# Shaping an antibody against a helix-turn-helix protein

A phenylalanine is the only aromatic residue in a site otherwise made of aliphatic, polar and charged groups, spread over helices and loops. It belongs to our target, a helix-turn-helix domain-containing protein from Eubacteriales.

Target sequence: MNKYTPPDFETIQKANAGDFAAMQKLLAHYNAYIMFFATHNGVVNYVYAEEIKARLMKAVLKFDIDR

Starting antibody Fv: VH: QVQLVQSGAEVKKPGASVKVSCRASGYTFNQNRFSWVRQAPGQGLEWMGWIAPYQNVVDYSQKLQGRVTMTTDTSTNTVYMELRTLQSDDTAVYYCARPRTPDESSEDGKRTIVWGQGTTVTVSS VL: DVVMTQSPLSLPVTLGQPASISCRSSQSLLDSDGDTNLNWFQQGPGQSPRRLIYKVSNRLSGVPDRFSGSGSGTDFTLKISRVEAEDVGVYYCMQKNDGQSTFGGGTKVEIK

Predicted starting complex, target first:
């Protein structure tokens, strides 16, 4: 997937509704971004990476997609 | 169209707990988050919280935080709502609900709601 | 917590006449993006609630155009231009904010 291409709206819509496969697809799309924030001095903190993923999932589920 | 089937009526004493179940079809179970809403006799609707089953993410109303727990059993496509330390004003019909999926409608799909049939919980001494 | 206050609590109306239901929030529902997630629900006798209006003024498919929503900030209104017998029931406003939802106390519409 092109890193500059946003996820399609259907994937976002499904993830917002609680679709598990769509959420995993969304997390995979942002994996490089997640790892960027989880890396300090060239060392990946995998516990923090999982925390960022959990925060992203909750944010997606809380988002008002009808806007 | 998927239906939400809830467990039967319950009678409880003050101080007890109740656990209400809500069963959905398998493909909609992993495609939806589920909300719980209750309605006391002669009263309005009260939102209790929601759960996203496979993500294991919950959000509870601030009023009920600490007394409510929502869980899932993915092997039976069931969500649960447990309310602890029951009082008489917890007497209500408890509903599970989910948004309608795009597969079920071409218009306003996510804006419409599929409701369970409701579960009457009576708390009396 | 956001508190939603409806008035009146009971609204007897003459068939064919207009009805107006007020909903007020304890804080502004205008979010940082300029949107307002204020909904109206209808619950007929013995029926499950259904959504009529989302985002203040948008009718769902199948909702008659005699229903209209308006308002901003903290004050919102649902209007029925000509009440019909099928409109009997309880109407709720509901706000959504940051994953939390709050219903108003309800307004019972009945034909007098």
């Amino acid at each position: 997937m092109n890193k500059y291409t946003p996820p399609d709206f259907e994937t976002i819509q499904k993830a917002n509704a609680g679709d598990f496969a769509a959420m995993q697809k969304l997390l995979a799309h942002y994996n490089a971004y997640i790892m960027f924030f989880a890396t300090h001095n060239g060392v990946v903190n995998y516990v923090y990476a999982e925390e960022i993923k959990a925060r992203l999932m909750k944010a997606v589920l809380k988002f008002d997609i009808d806007r | 169209q998927v239906q939400l089937v809830q467990s039967g009526a319950e009678v409880k004493k003050p101080g007890a707990s109740v656990k209400v179940s809500c069963r959905a079809s398998g493909y909609t179970f992993n495609q939806n988050r589920f909300s719980w809403v209750r309605q006391a006799p002669g009263q309005g609707l009260e939102w209790m919280g929601w759960i996203a089953p496979y993500q294991n993410v919950v959000d509870y109303s601030q009023k009920l935080q600490g007394r409510v727990t929502m869980t899932t059993d993915t092997s039976t496509n069931t969500v649960y709502m447990e309310l602890r330390t029951l009082q008489s004003d917890d007497t209500a019909v408890y509903y599970c609900a989910r948004p309608r999926t795009p597969d079920e409608s071409s218009e306003d799909g996510k804006r419409t709601i599929v409701w369970g049939q409701g579960t009457t919980v009576t708390v009396s001494s | 917590d956001v508190v939603m206050t409806q008035s009146p609590l009971s609204l007897p109306v003459t068939l064919g006449q207009p009805a107006s239901i007020s909903c007020r929030s304890s804080q502004s529902l205008l979010d940082s993006d300029g949107d307002t997630n204020l909904n109206w629900f209808q619950q007929g006798p013995g029926q499950s609630p259904r959504r009529l209006i989302y985002k203040v003024s948008n009718r769902l498919s199948g909702v008659p155009d005699r229903f209209s929503g308006s308002g901003s900030g903290t004050d919102f209104t649902l209007k029925i231009s000509r009440v019909e017998a099928e409109d009997v029931g309880v109407y709720y406003c509901m706000q959504k904010n940051d994953g939390q939802s709050t219903f108003g106390g309800g307004t019972k519409v009945e034909i007098k």

All structures and binding effects here are computed, so experiments might disagree. Numbering runs sequentially along each chain, not by an antibody scheme. Each mutant is made from, and compared with, the best design so far, which we call the working design.

## Heavy Asn30 to Thr

The starting design has no reliable pose, so Asn30 in CDR-H1 has no known partner. True or false: Thr here weakens predicted binding?

False; it barely shifts. The pose stays uncertain, and we keep Asn.

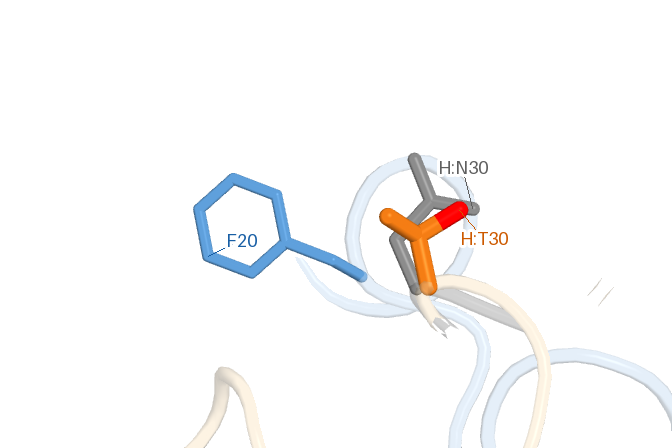
Heavy Asn30 to Thr is shown with target Phe20, with the old side chain gray, the new one orange and target residues blue. Only one of the repeated predictions is pictured each time, with dashes for its possible hydrogen bonds; only those that persist from model to model count as bonds in the text.

## Heavy Tyr54 to Phe

This substitution removes a hydroxyl from CDR-H2, whose contacts are equally uncertain. Would you call the predicted result better, worse or a tie?

A tie. There is still no pose to interpret, and Tyr stays.

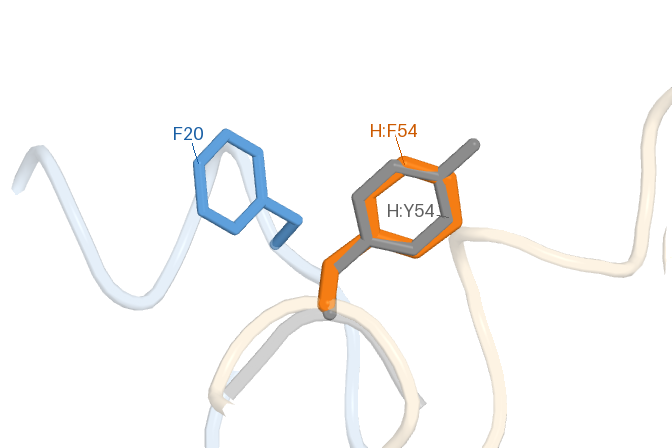
Heavy Tyr54 to Phe is shown with target Phe20.

## Heavy Arg33 to Lys and Pro102 to Tyr

Neither Arg33 in CDR-H1 nor Pro102 in CDR-H3 can yet be placed against the target. What happens if we replace both?

Predicted binding improves, and we carry both forward. A pose emerges in which Lys33 hydrogen-bonds to the backbone of target Asn16 and Leu61, pairs backbone to backbone with Ala17, and rests against Ala17 and Leu61. Tyr102 only grazes target Glu10 and Lys14. Lysine's compact charged tip may suit those backbone carbonyls, but the two substitutions cannot be credited separately.

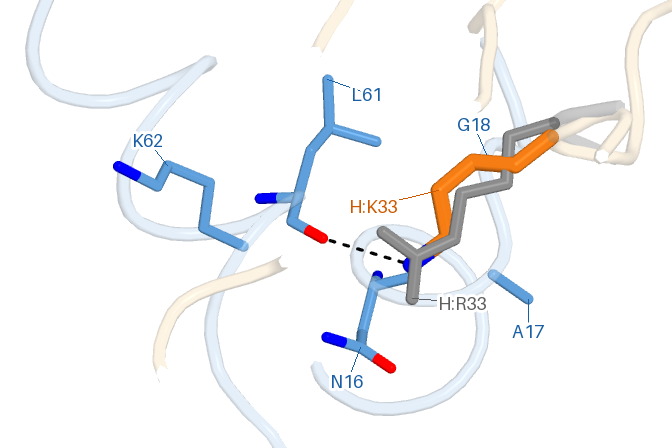
Heavy Arg33 to Lys is shown with target Asn16, Ala17, Gly18, Leu61 and Lys62.

## Heavy Gln31 to Lys

Gln31 in CDR-H1 lies against target Asp19. Does Lys enhance predicted affinity?

Yes, and it joins the working design. Lys31 keeps that contact and adds a backbone-to-backbone hydrogen bond with Asp19. Heavy Arg100 also gains a salt bridge to target Asp66, and heavy Tyr102 settles onto target Ala17. Lys31 forms no salt bridge here, so the benefit may come from better seating of the loops.

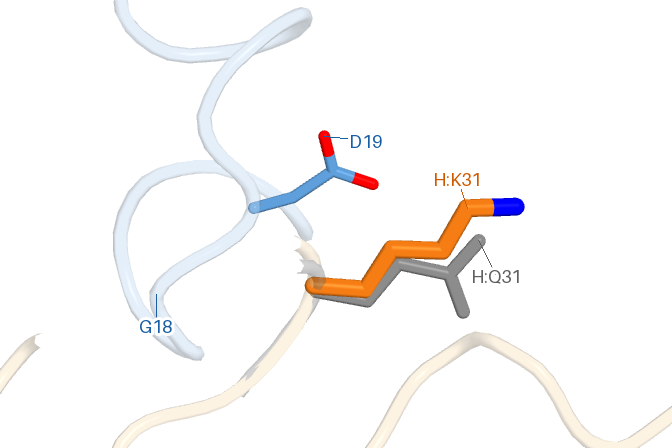
Heavy Gln31 to Lys is shown with target Gly18 and Asp19.

## Heavy Val57 to Ile

Val57 in CDR-H2 nestles against target Lys58 and Leu61. With one more carbon, is modelled binding tighter, looser or the same?

About the same, so Val stays. Ile also reaches target Met57 and heavy Asp59 meets target Lys58, but light Lys55 loses a hydrogen bond to the backbone of target Asp66. These changes may cancel.

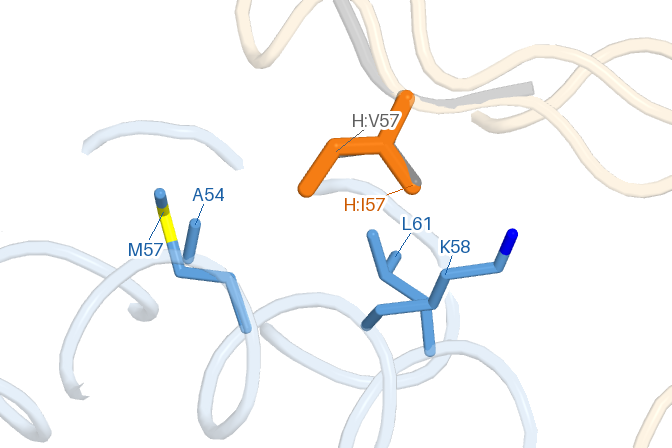
Heavy Val57 to Ile is shown with target Ala54, Met57, Lys58 and Leu61.

## Heavy Asn32 to Met and Val57 to Leu, light Gly99 to Ala

Asn32 skims target Ala17 through Asp19, Val57 contacts target Lys58 and Leu61, and Gly99 in CDR-L3 shares a backbone hydrogen bond with target Lys62. True or false: this mutant is predicted to bind more weakly?

True, far more weakly, and we discard it. No reliable pose remains. Larger side chains might crowd the interface, or Ala might restrict a backbone that needs glycine's freedom, but we cannot single out a cause.

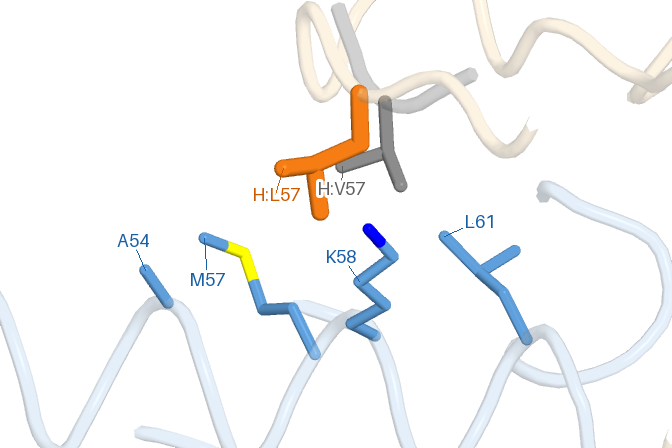
Heavy Val57 to Leu is shown with target Ala54, Met57, Lys58 and Leu61.

## Heavy Pro99 to Arg

Pro99 in CDR-H3 has no lasting contact with the target. Is Arg predicted to be better, worse or a tie?

A tie, and Pro remains. Arg99 makes a salt bridge to target Asp66 while heavy Arg100 and Arg111 lose theirs. The aspartate seems merely to change partners.

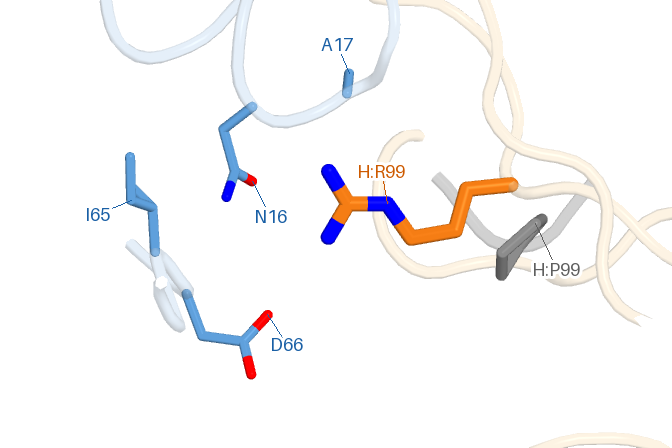
Heavy Pro99 to Arg is shown with target Asn16, Ala17, Ile65 and Asp66.

## Heavy Asp59 to Asn and Lys110 to Arg, light Asn37 to Ser

Asp59 in CDR-H2 brushes target Lys58 and Lys62, and Lys110 in CDR-H3 has no steady partner. Asn37 in CDR-L1 both touches and hydrogen-bonds to target Asp64. What do these substitutions do together?

They improve predicted binding, and we adopt all three. Asn59 brushes the same lysines, Arg110 just reaches target Gln13, Ile65 and Asp66, and Ser37 keeps the hydrogen bond. Heavy Arg100 loses its salt bridge and light Gly99 its backbone bond, so the contacts do not explain the gain.

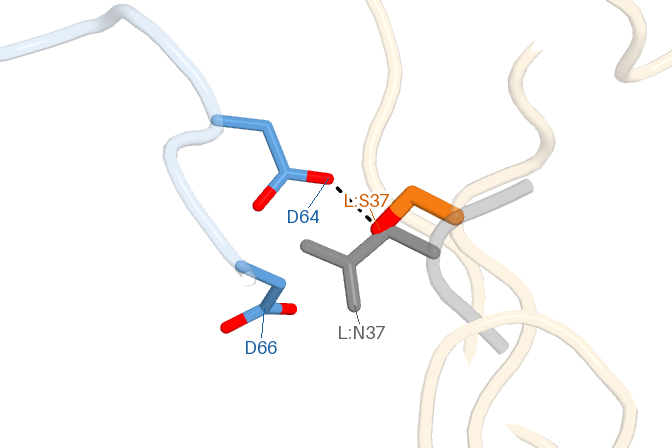
Light Asn37 to Ser is shown with target Asp64 and Asp66.

## Light Asp31 to Tyr

Asp31 in CDR-L1 makes no consistent target contact. Does Tyr raise predicted affinity?

Yes, and we keep it. Tyr31 lies against target Arg67, plausibly because an aromatic ring suits arginine's flat, charged end. Light Ser37 and heavy Arg111 gain hydrogen bonds to the backbone of target Arg67 and Asp66, respectively, and heavy Arg110 meets target Ala17. This apparently outweighs losing heavy Lys31's backbone bond and light Lys55's contact with target Asp66.

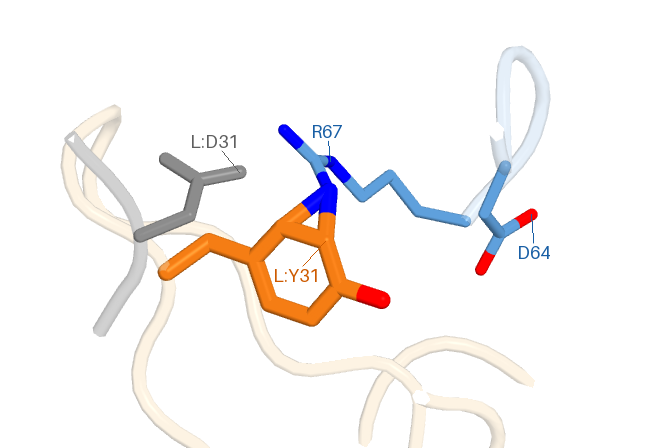
Light Asp31 to Tyr is shown with target Asp64 and Arg67.

## Heavy Tyr102 to Phe, light Asp33 to Leu and Gly99 to Glu

Tyr102 now hydrogen-bonds to the backbone of target Gln13 and Lys14, and covers both along with Ala17. Asp33 in CDR-L1 forms a salt bridge with target Arg67, while Gly99 hardly reaches target Lys62. Is modelled binding tighter, looser or the same?

Much looser, so the mutant is dropped. Phe102 still touches the helix but lacks the hydrogen bonds, Leu33 leaves the target, and light Ser37 and heavy Arg111 lose their bonds to the target backbone. New salt bridges appear, including Glu99 with target Lys62, but they apparently cannot compensate.

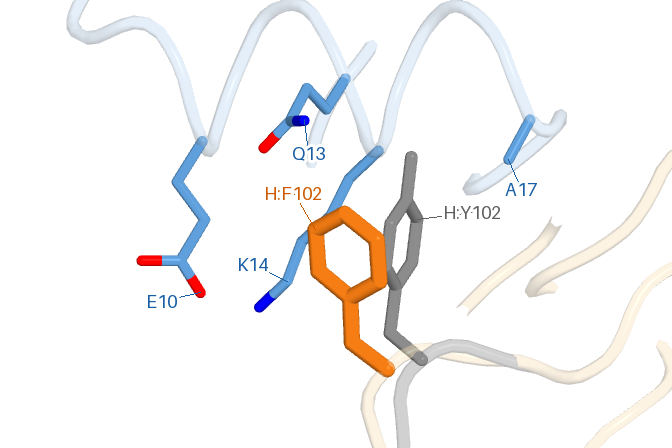
Heavy Tyr102 to Phe is shown with target Glu10, Gln13, Lys14 and Ala17.

## Heavy Lys31 to Ala and Asn32 to Gln

Both residues only skim target Ala17, Gly18 and Asp19. True or false: replacing them weakens predicted binding?

True, by a large margin, and we keep the originals. Local contacts change little, but heavy Tyr102 slips off target Lys14, heavy Arg110 trades target Ala17 for a salt bridge to Asp66, and light Ser37 loses its bond to target Arg67. One or both residues may help position the loops.

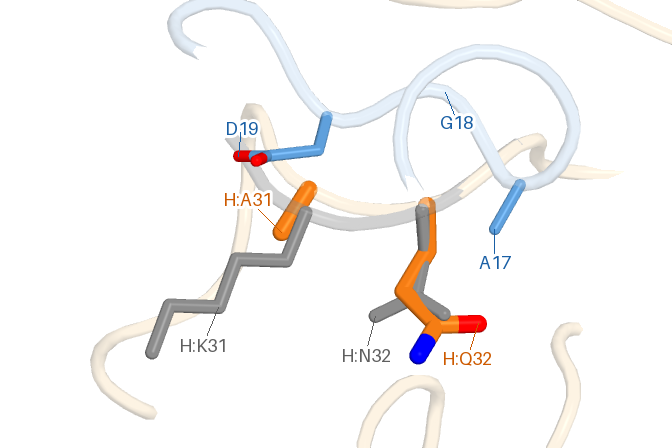
Heavy Lys31 to Ala and Asn32 to Gln are shown with target Ala17, Gly18 and Asp19.

## Light Lys96 to Arg

Lys96 in CDR-L3 forms a salt bridge with target Asp64. Should we expect Arg to be better, worse or a tie?

The prediction is a tie, so Lys stays. Arg keeps the bridge and adds some packing, while light Ser37 loses its bond to target Arg67. Either positive side chain seems adequate.

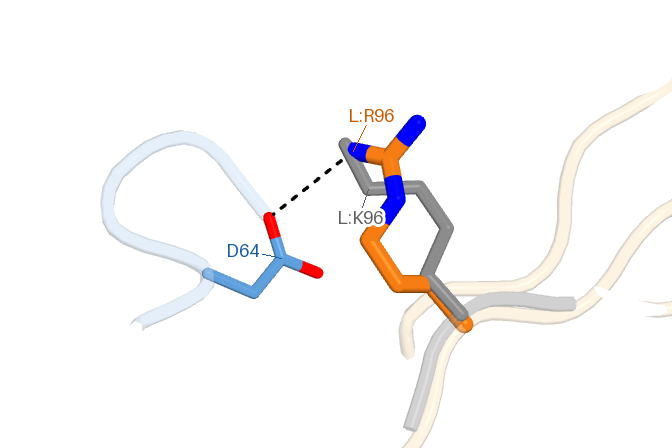
Light Lys96 to Arg is shown with target Asp64.

## Light Tyr31 to Asp and Lys55 to Gln

Tyr31 and Lys55, the latter in CDR-L2, both press against target Arg67. What happens when both change?

Predicted binding becomes far weaker, and we retain neither substitution. Gln55 still touches Arg67 but Asp31 does not. Light Ser37 loses its bond there too, and heavy Tyr102 leaves target Ala17. Since Tyr alone improved on Asp earlier, losing the ring probably contributes; Gln55's share is unknown.

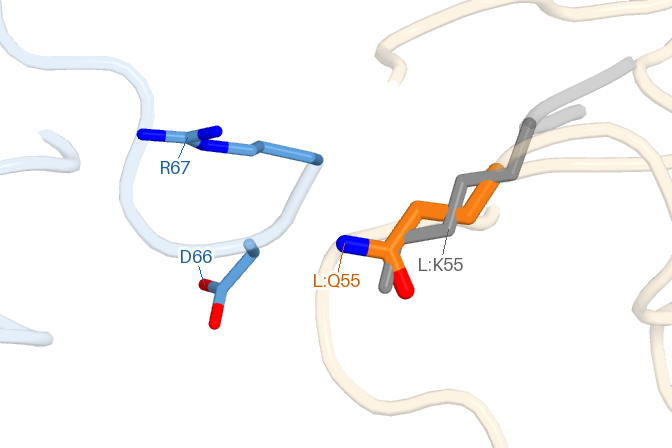
Light Lys55 to Gln is shown with target Asp66 and Arg67.

## Heavy Tyr54 to Phe, light Leu30 to Val

Tyr54 now rests on target Phe20, while Leu30 in CDR-L1 has no stable target contact. Does this mutant show enhanced predicted affinity?

No, it is comparable, and the working design stands. Phe54 meets Phe20 as well and Val30 remains uninvolved, suggesting that the hydroxyl is dispensable.

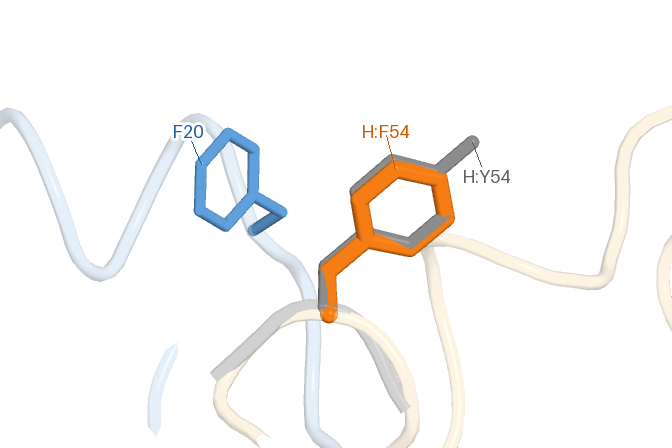
Heavy Tyr54 to Phe is shown with target Phe20.

## Heavy Arg111 to His

Arg111 in CDR-H3 leans on target Asp66 and hydrogen-bonds to its backbone. With His, is modelled binding tighter, looser or the same?

About the same, so Arg stays. His keeps the contact without the hydrogen bond, and heavy Arg110 gains a salt bridge to Asp66, perhaps making up the difference.

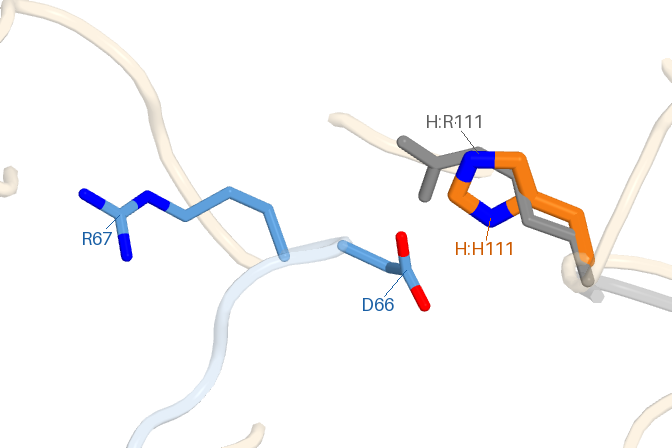
Heavy Arg111 to His is shown with target Asp66 and Arg67.

## Heavy Tyr54 to Lys and Tyr102 to Met, light Tyr31 to Asn

These tyrosines contact target Phe20, the stretch from Gln13 to Ala17, and Arg67, respectively. True or false: replacing them lowers predicted affinity?

True, and we set the mutant aside. Lys54 and Asn31 keep their partners, but Met102 loses Ala17 and the backbone hydrogen bonds, and light Ser37 lets go of Arg67. Heavy Lys31 gains a salt bridge and backbone bond to target Asp19, seemingly too little to offset the losses.

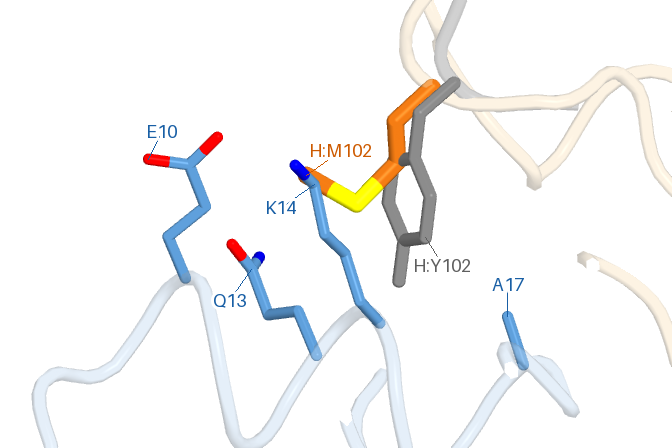
Heavy Tyr102 to Met is shown with target Glu10, Gln13, Lys14 and Ala17.

## Heavy Trp50 to Leu and Arg111 to Trp, light Tyr31 to Asn

Trp50 in CDR-H2 covers target Leu61 and Lys62, Arg111 holds target Asp66, and Tyr31 lies on target Arg67. Is the predicted result better, worse or a tie?

Far worse, with no trustworthy pose, so we reject it. Asn31 allowed a pose in the previous mutant, which casts suspicion on the shrunken side chain at 50 or the bulky one at 111, without separating them.

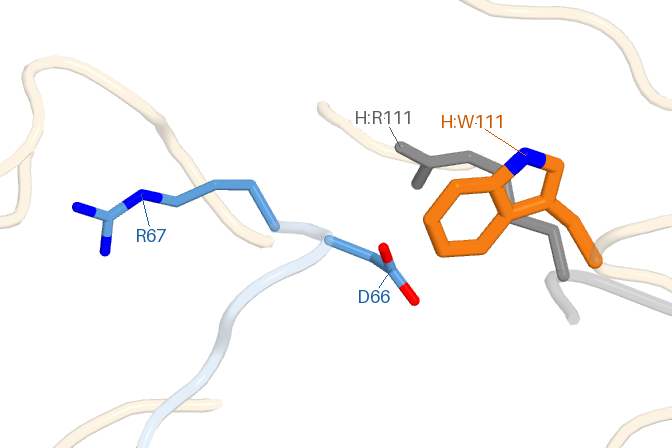
Heavy Arg111 to Trp, laid onto the working design's pose, is shown with target Asp66 and Arg67.

## What this target wants

The best design carries heavy Lys31, Lys33, Asn59, Tyr102 and Arg110, with light Tyr31 and Ser37. It is predicted to bind far better than the start, through an interface modelled with moderate confidence.

Final sequence: VH: QVQLVQSGAEVKKPGASVKVSCRASGYTFNKNKFSWVRQAPGQGLEWMGWIAPYQNVVNYSQKLQGRVTMTTDTSTNTVYMELRTLQSDDTAVYYCARPRTYDESSEDGRRTIVWGQGTTVTVSS VL: DVVMTQSPLSLPVTLGQPASISCRSSQSLLYSDGDTSLNWFQQGPGQSPRRLIYKVSNRLSGVPDRFSGSGSGTDFTLKISRVEAEDVGVYYCMQKNDGQSTFGGGTKVEIK

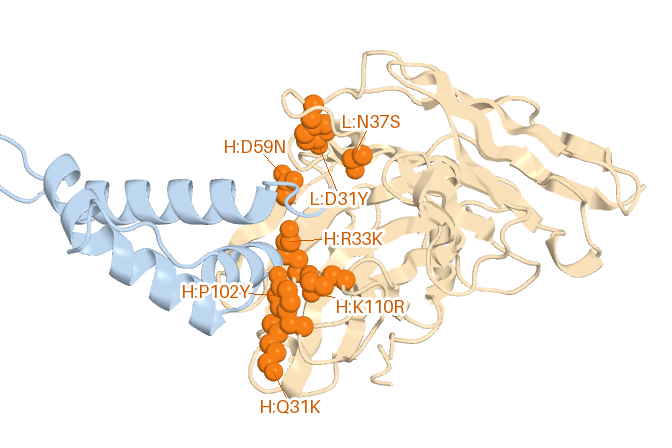
The final complex shows the target in pale blue and the binder in pale orange, with side chains that differ from the start as orange spheres.

The predictions favor side chains that hydrogen-bond to the target's backbone: heavy Lys33 at Asn16 and Leu61, heavy Tyr102 at Gln13 and Lys14, and heavy Gln55 at Gly18. Beside these they favor nonpolar cover, with heavy Trp50 and Val or Ile at heavy 57 over target Leu61, and Tyr or Phe at heavy 54 against target Phe20.

At the target's C-terminal end, they favor surrounding Arg67 with the ring of light Tyr31, the negative charge of light Asp33 and a backbone hydrogen bond from light Ser37. A positive residue at light 96 suits target Asp64, and light Asp98 pairs with target Lys62.

Extra positive charge aimed at target Asp66 brings no predicted advantage by itself. The models also argue against trading backbone hydrogen bonds for salt bridges, stripping away the interface's aromatic rings, or disturbing heavy Lys31, heavy Asn32 and light Gly99, though these warnings rest mostly on mutants with several substitutions.